The binder covers a surface of a clostridial thioredoxin where helices meet a strand and the loop that follows it. Methionine, valine and proline side chains make much of this patch nonpolar, with polar and charged groups alongside. The binder is a nanobody, and residues are numbered sequentially along each chain, without an antibody numbering scheme. All structures and effects on binding described here are computed rather than measured.

The target sequence is: MAITHLKTSEFDQAVNAGEDLVVVDFFATWCGPCKMLSPVVERMAETYKDVHFYKVDIDEEPELAERFRVMSVPTLIYLKKGQVLDKSIGVVSPAEMENTINKLK

The starting nanobody, which serves as the first baseline, is: QVQLQESGGGLVQAGGSLRLSCTTSGFTFSISVMSWFRQAPGEEREFVGRIILLEDLTRYADSVKGRFTISRDNAKNTFYLQMNSLKTEDTAVYYCAAWNIYSLGEYWGQGTQVTVSS

Predicted structure:
């Protein structure tokens, strides 16, 4: 399942829709570890259909990267009702990501 | 293929300290992330902490932050979990896990029991 890329103009509507957990993967096309993390995020999206997953390209959406103080990629931001619940900097194992999802959803 | 073996578990009084070891063997240069998890009876497995090896970057669960420290000894292919100020809530089987970002392989040890008595 392909993960929807968000533009700055779409972001607030997406992360404020409903009460479900939202996970945003901040990435860059030049980022090798981001490419390796992408299939893990896709697997989580297939497994956790009650969680909404999005991607943001930091080069295409620098305002979002600045707003969430994304200083390196990959960075995962976890939100509910637009409120940041957790921030995970760097590559994370599938087990760590799954633990965080289950804790927050 | 990576093989992991935990050791150092045991019985300790609350307020005490214990150091767990995770000895790695096999194809260890491929490990990207080393993590510690724990599982108490009747509960789901809980993240404790991890280190991203290339960046030497650690993260800890809020429940253990400030009390537990991950370190490593590359010469011995061993990772450590130093557990200080132990509480009865820390009683669990502790697992080390390794993840290879390039092959997407996950490897787990068999676990070591930690029991904290009041």
């Amino acid at each position: 399942m392909a993960i929807t890329h968000l533009k700055t103009s779409e972001f607030d509507q997406a992360v404020n829709a409903g009460e479900d957990l939202v996970v945003v993967d901040f990435f860059a096309t030049w980022c090798g570890p981001c490419k390796m993390l992408s299939p893990v995020v896709e697997r989580m999206a297939e497994t956790y259909k009650d969680v909404h997953f999005y991607k943001v390209d930091i080069d295409e959406e620098p305002e979002l990267a600045e707003r969430f103080r994304v200083m390196s990629v990959p960075t995962l931001i976890y939100l509910k009702k637009g409120q940041v619940l957790d921030k995970s900097i760097g590559v994370v194992s599938p087990a760590e990501m799954e633990n965080t999802i289950n804790k927050l959803k | 293929q990576v093989q992991l073996q935990e050791s150092g578990g045991g019985l300790v009084q609350a307020g005490g300290s214990l150091r767990l070891s995770c000895t790695t063997s096999g194809f260890t240069f491929s490990i990207s992330v080393m993590s510690w998890f724990r599982q108490a009876p009747g509960e789901e497995r809980e993240f404790v902490g991890r280190i991203i090896l290339l960046e030497d970057l650690t993260r800890y669960a809020d429940s253990v932050k400030g009390r537990f420290t991950i370190s490593r000894d590359n010469a011995k292919n061993t990772f450590y979990l130093q557990m200080n100020s132990l509480k009865t809530e820390d009683t669990a089987v502790y697992y080390c896990a390794a993840w290879n970002i390039y092959s997407l392989g996950e490897y787990w040890g068999q676990g070591t029991q930690v029991t904290v008595s009041s």

What does p.Ile101Glu do in the binder's CDR3? Computed binding goes down. Ile101 rests against target Met36 and Val91, and with glutamate there the model cannot place the binder reliably. A carboxylate probably pays a price for shedding water beside these nonpolar side chains.

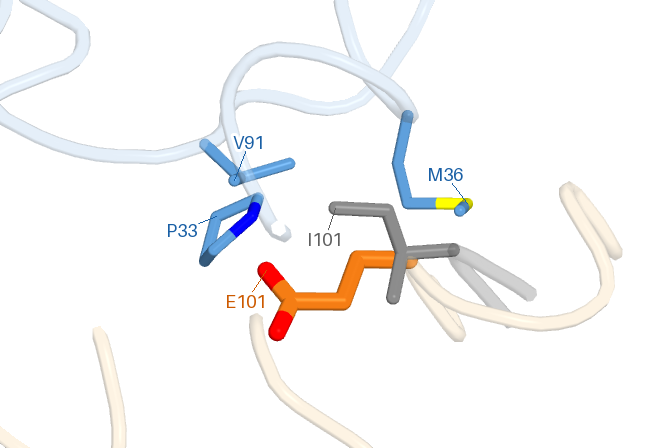
The p.Ile101Glu substitution near target Pro33, Met36 and Val91, with the old side chain gray, the new one orange and target residues blue. Only one of the repeated predictions is pictured each time, with dashes for its possible hydrogen bonds; the text goes by what most predictions agree on, which may be fewer bonds.

How does p.Arg59Val fare in CDR2? The mutant comes out far behind in the prediction. Arg59 forms salt bridges with target Asp86 and Glu96 and a hydrogen bond with Ser88. Valine's side chain can make none of these, but the mutant's position is too uncertain to show whether that is the cause.

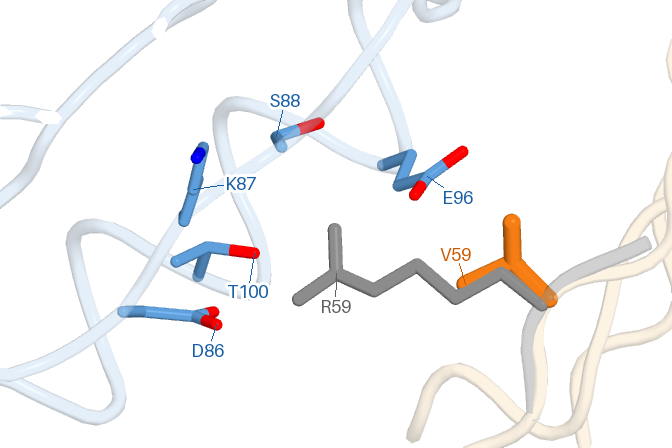
The p.Arg59Val mutant, overlaid on the baseline pose, near target Asp86, Ser88 and Glu96.

What follows from p.Trp99Glu in CDR3? By the model, the nanobody is much less likely to bind. Trp99 spreads across target Val40, Val92, Ser93 and Pro94, whereas the mutant finds no dependable docking arrangement. A smaller, charged side chain seems a poor replacement for that broad ring.

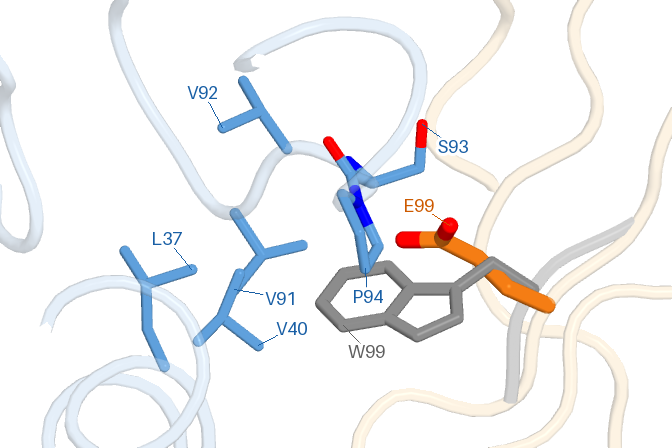
The p.Trp99Glu mutant, superimposed on the baseline pose, near target Val40, Val92, Ser93 and Pro94.

Does p.Ile52Met in CDR2 change the prediction? Yes, it comes out behind. Ile52 lies against target Gly90 and Val91, and the mutant's contacts cannot be assigned with confidence. Both side chains are hydrophobic, so the compact, branched shape of isoleucine may suit this loop better than flexible methionine.

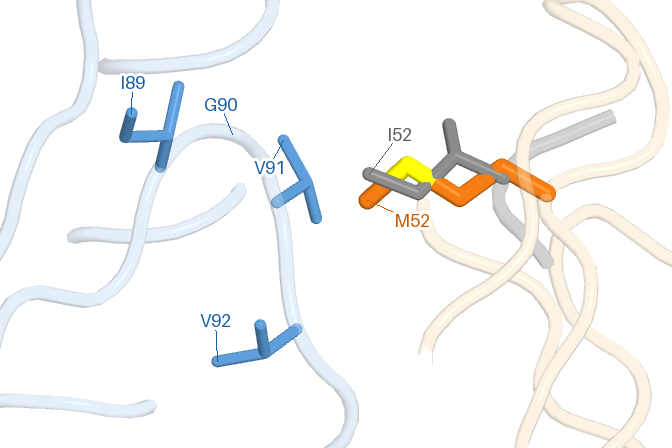
The p.Ile52Met substitution beside target Ile89, Gly90, Val91 and Val92.

What happens with p.Ser32Ile in CDR1? Computed binding goes up, and this mutant becomes the baseline. Ser32 has no consistent partner, while isoleucine reaches target Met36, plausibly burying more nonpolar surface. CDR3 also adjusts: binder Leu104 gains a backbone hydrogen bond with target Arg43, and binder Glu106 touches and hydrogen bonds to target Ser93. In exchange, binder Ile101 leaves target Val91, and binder Tyr102 leaves target Met36.

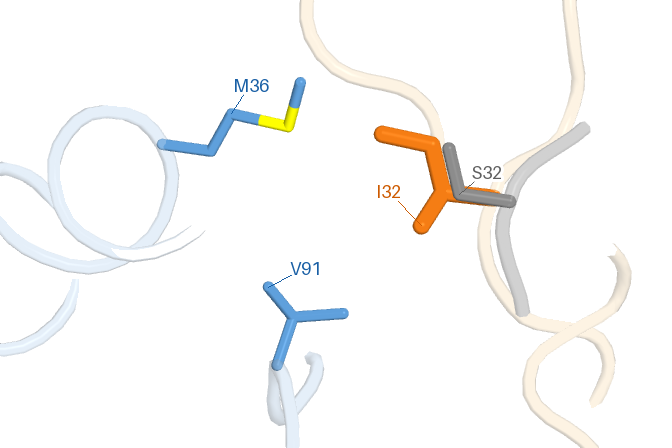
The p.Ser32Ile substitution with target Met36 and Val91.

Where does p.Arg59Asp in CDR2 stand against this baseline? It is predicted to be severely damaging. Arginine's links to target Asp86, Ser88 and Glu96 give way to a complex the model cannot settle. Aspartate would bring negative charge toward acidic residues, so repulsion is a reasonable inference.

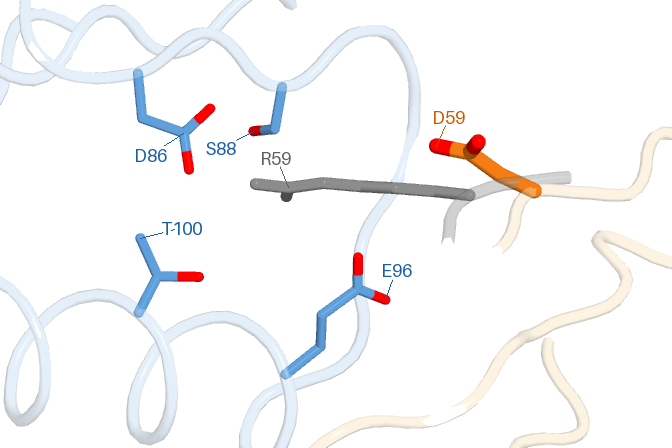
The p.Arg59Asp substitution with target Asp86, Ser88 and Glu96.

And p.Arg50Val, also in CDR2? Computed binding drops sharply. Arg50 hydrogen bonds to the backbone of target Ile89 and pairs with target Glu96, while the mutant has no trustworthy placement. Valine presumably lacks both the reach and the charge that this site rewards.

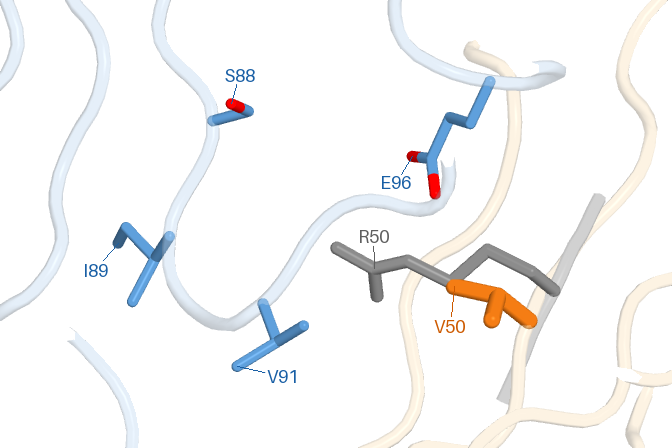
The p.Arg50Val substitution near target Ile89, Val91 and Glu96.

What is the effect of p.Arg59Lys in CDR2? The mutant is less likely to bind, by the model. Lysine keeps the salt bridge to target Glu96 but loses Asp86 and Ser88. Nearby, binder Arg50 loses its bond to target Ile89, and binder Ile52 comes away from target Gly90 and Val91. Preserving the charge apparently does not preserve the local fit.

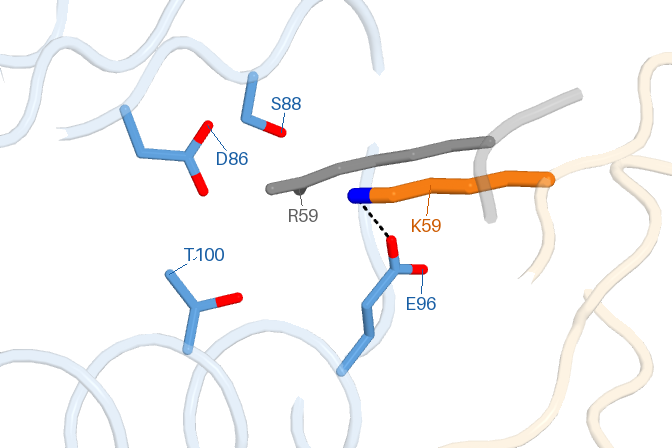
The p.Arg59Lys substitution beside target Asp86, Ser88 and Glu96.

How does p.Trp99Asn in CDR3 compare? It falls behind in the prediction. Tryptophan covers target Val40, Ser93 and Pro94 in this baseline, and asparagine retains only Ser93. Binder Ile101, Tyr102 and Leu104 pick up target Ser93, Met36 and Pro39, respectively, but the hydrogen bonds to target Arg43 and Ser93 disappear. The rearranged loop seems unable to make up for the missing ring.

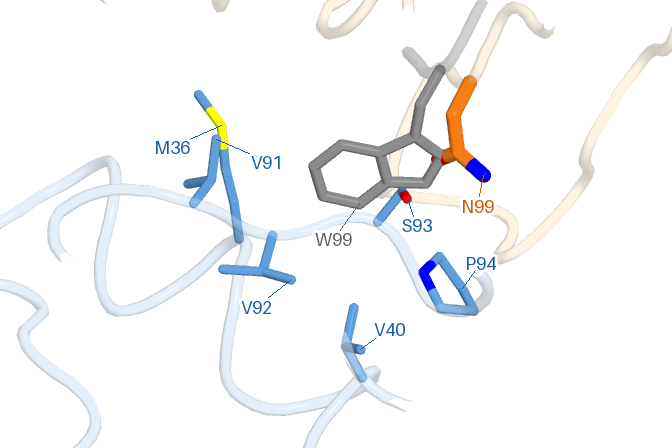
The p.Trp99Asn substitution among target Val40, Ser93 and Pro94.

What comes of p.Asn100Ala, next along CDR3? It is predicted to be advantageous and joins Ile32 in the baseline. Neither side chain touches the target consistently. Binder Leu104 gains contact with target Pro39, while binder Leu57 leaves target Ile89 and binder Glu106 sits less snugly against target Ser93. These shifts do not clearly explain the gain, which may arise indirectly through loop shape.

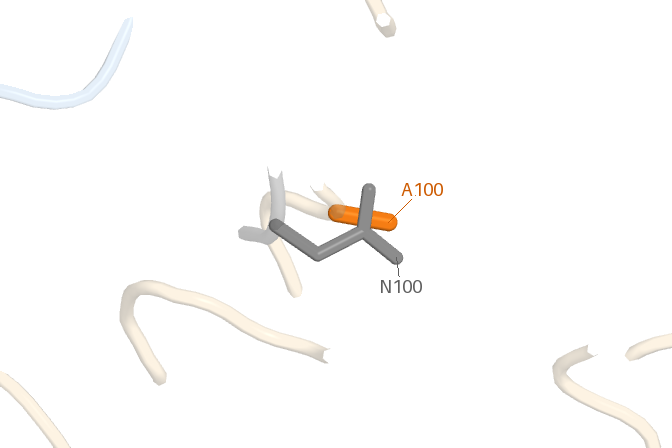
The p.Asn100Ala substitution, with no target residue near enough to draw.

What does the model make of p.Glu106Asn in CDR3? Computed binding declines. Glu106 hydrogen bonds to target Ser93 and the Ala95 backbone, and lies against Pro94 and Ala95. Asparagine keeps only the Ala95 interactions, and binder Arg59 also loses its bond to target Ser88. Pro94 and Ala95 begin a target helix, where exposed backbone amides probably favor a carboxylate with glutamate's reach.

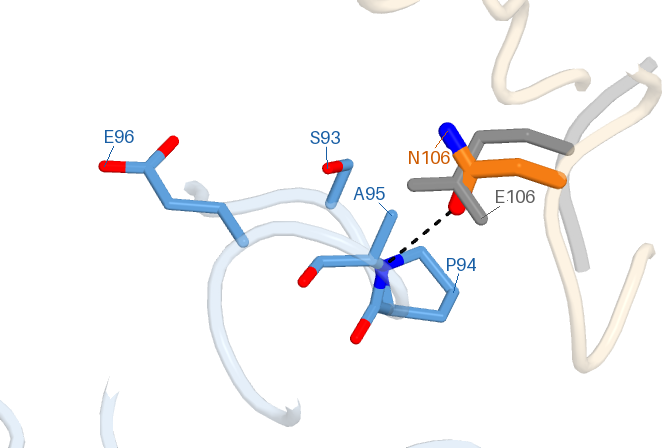
The p.Glu106Asn substitution beside target Ser93, Pro94 and Ala95.

What about p.Leu57Glu in CDR2? It is predicted to be tolerated, finishing about level, and the baseline keeps leucine. Neither residue has a lasting contact with the target, which may be why the new charge matters little. The bond between binder Arg59 and target Ser88 is lost without evident cost.

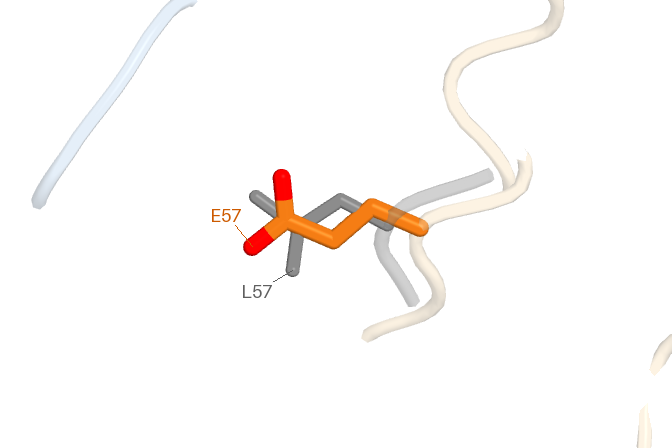
The p.Leu57Glu substitution, with no target residue within drawing range.

How does p.Glu106Leu in CDR3 turn out? The model makes this mutant far less likely to bind. Glutamate's contacts with target Ser93, Pro94 and Ala95 have no reliable counterpart, since the docking becomes uncertain. Leucine has comparable bulk but no side-chain hydrogen bond acceptor, suggesting that filling the space is insufficient.

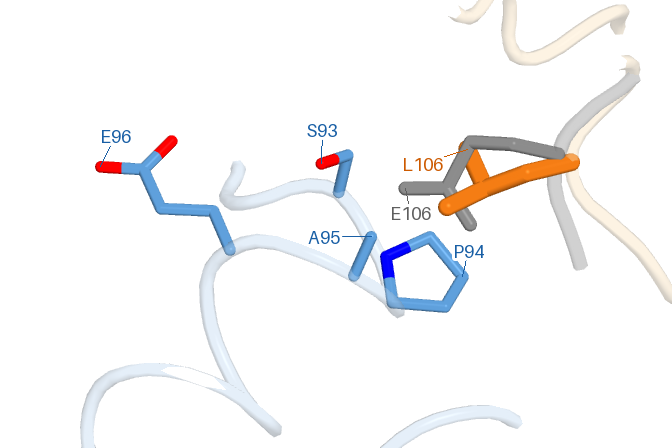
The p.Glu106Leu mutant, placed on the baseline pose, near target Ser93, Pro94 and Ala95.

What results from p.Arg59Gly in CDR2? The mutant comes out ahead in the prediction and becomes the baseline, retaining Ile32 and Ala100. Arginine at this stage bonds to target Ser88 and Glu96, while glycine makes no persistent contact. However, binder Arg50 now nestles against target Glu96, and binder Leu54 reaches target Met36. Removing the side chain may let CDR2 settle in a way that valine, aspartate and lysine do not, although those were tried on earlier baselines.

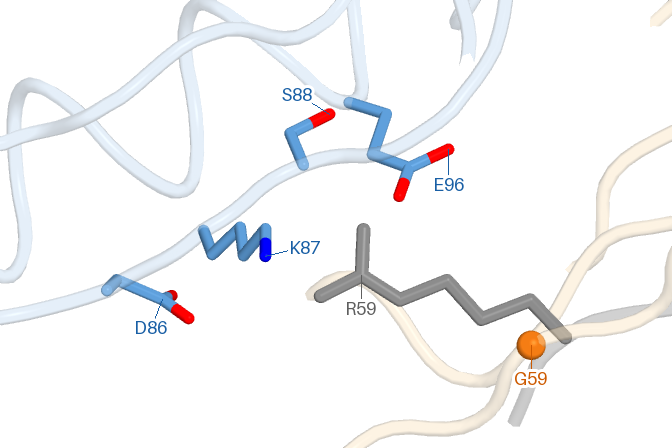
The p.Arg59Gly substitution near target Asp86, Ser88 and Glu96.

Which way does p.Glu106Thr in CDR3 move computed binding? It goes down steeply. Threonine still touches target Ala95 but loses Pro94 and glutamate's hydrogen bonds, probably because it is too short. Binder framework residues Phe37 and Phe47 gain contacts around target Glu96 and Asn99, while the packing just acquired by binder Arg50 and Leu54 is lost.

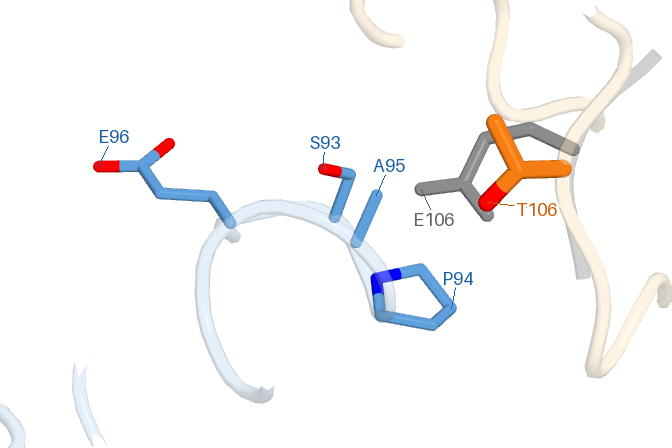
The p.Glu106Thr substitution with target Ser93, Pro94, Ala95 and Glu96.

Where does p.Arg50Lys in CDR2 land? Computed binding is essentially unchanged, so arginine stays. Lysine preserves both the salt bridge and the close contact with target Glu96, and adds a hydrogen bond to the target Val91 backbone. Elsewhere, binder Phe37, Phe47 and Glu106 gain contacts as binder Val33 and Leu54 lose theirs. Together with the valine mutant, this suggests that a long, positive side chain is what counts.

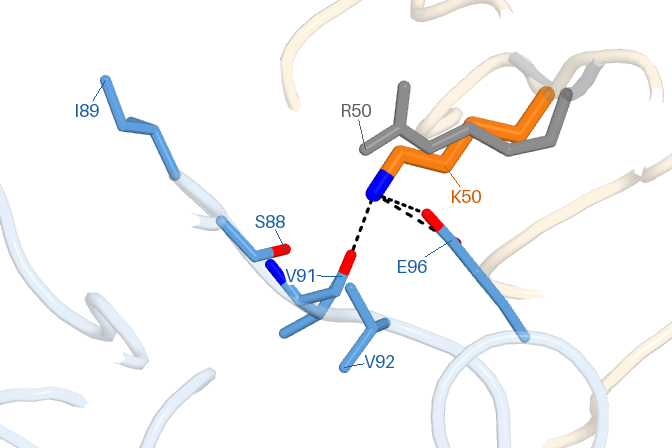
The p.Arg50Lys substitution beside target Ile89, Val91 and Glu96.

How does the baseline respond to p.Glu106Ile in CDR3? The substitution is predicted to be highly damaging. The model finds no convincing arrangement for the complex, and isoleucine's side chain cannot reproduce glutamate's hydrogen bonds to target Ser93 and Ala95. As with leucine, a hydrocarbon appears ill suited to this helix end.

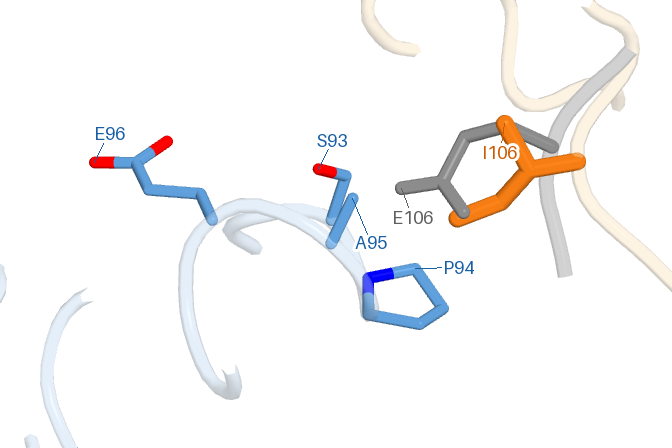
The p.Glu106Ile mutant, overlaid on the baseline pose, near target Ser93, Pro94 and Ala95.

What does p.Trp99Asn do in CDR3 now that the binder carries Ala100 and Gly59? It comes out far behind in the prediction. Tryptophan here spans target Val40, Val91, Val92, Ser93 and Pro94, and with asparagine the binder's placement is unresolved. The penalty is larger than before, suggesting that this baseline depends more heavily on the ring.

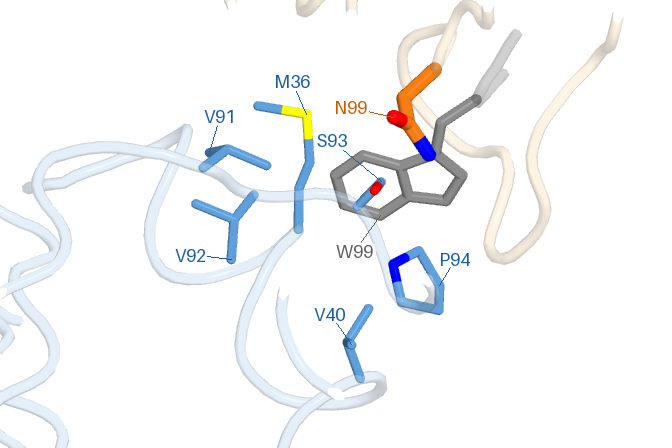
The p.Trp99Asn substitution among target Val40, Val91, Val92, Ser93 and Pro94.

The best design overall combines p.Ser32Ile, p.Arg59Gly and p.Asn100Ala. It comes out far ahead of the start in the prediction, and its interface is modelled with moderate confidence.

Its sequence is: QVQLQESGGGLVQAGGSLRLSCTTSGFTFSIIVMSWFRQAPGEEREFVGRIILLEDLTGYADSVKGRFTISRDNAKNTFYLQMNSLKTEDTAVYYCAAWAIYSLGEYWGQGTQVTVSS

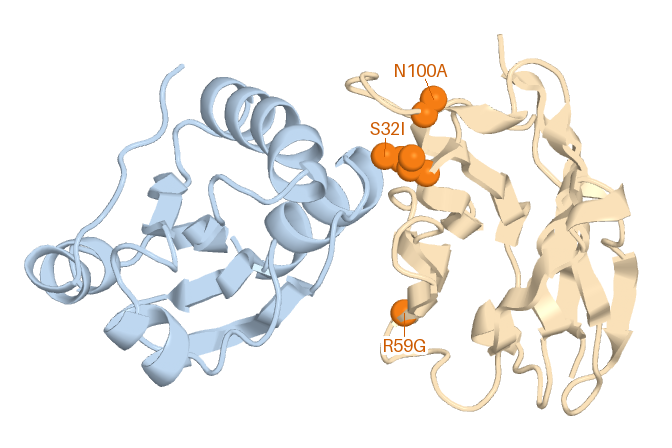
The final complex, with the target pale blue, the binder pale orange and side chains that differ from the start as orange spheres.

Against this thioredoxin, the predictions favor nonpolar coverage supported by well-placed charges. Binder position 99 wants a broad ring, tryptophan, over target Val40 and the stretch from Val91 to Pro94. Binder position 106 wants glutamate, hydrogen bonding to target Ser93 and the Ala95 backbone, and position 50 wants arginine or lysine opposite target Glu96. Isoleucine suits binder position 52, against target Gly90 and Val91, and position 101, against target Met36. The binder's framework residues Phe37, Phe47 and Trp108 also touch the target, but their preferences are untested.

The predictions also favor binder Ile32, Gly59 and Ala100, although none holds a steady target contact in the final model, so their value there may be indirect. The binder changes to avoid are glutamate at 99 or 101, asparagine at 99, shorter or nonpolar side chains at 106, valine at 50, methionine at 52, and valine, aspartate or lysine at 59.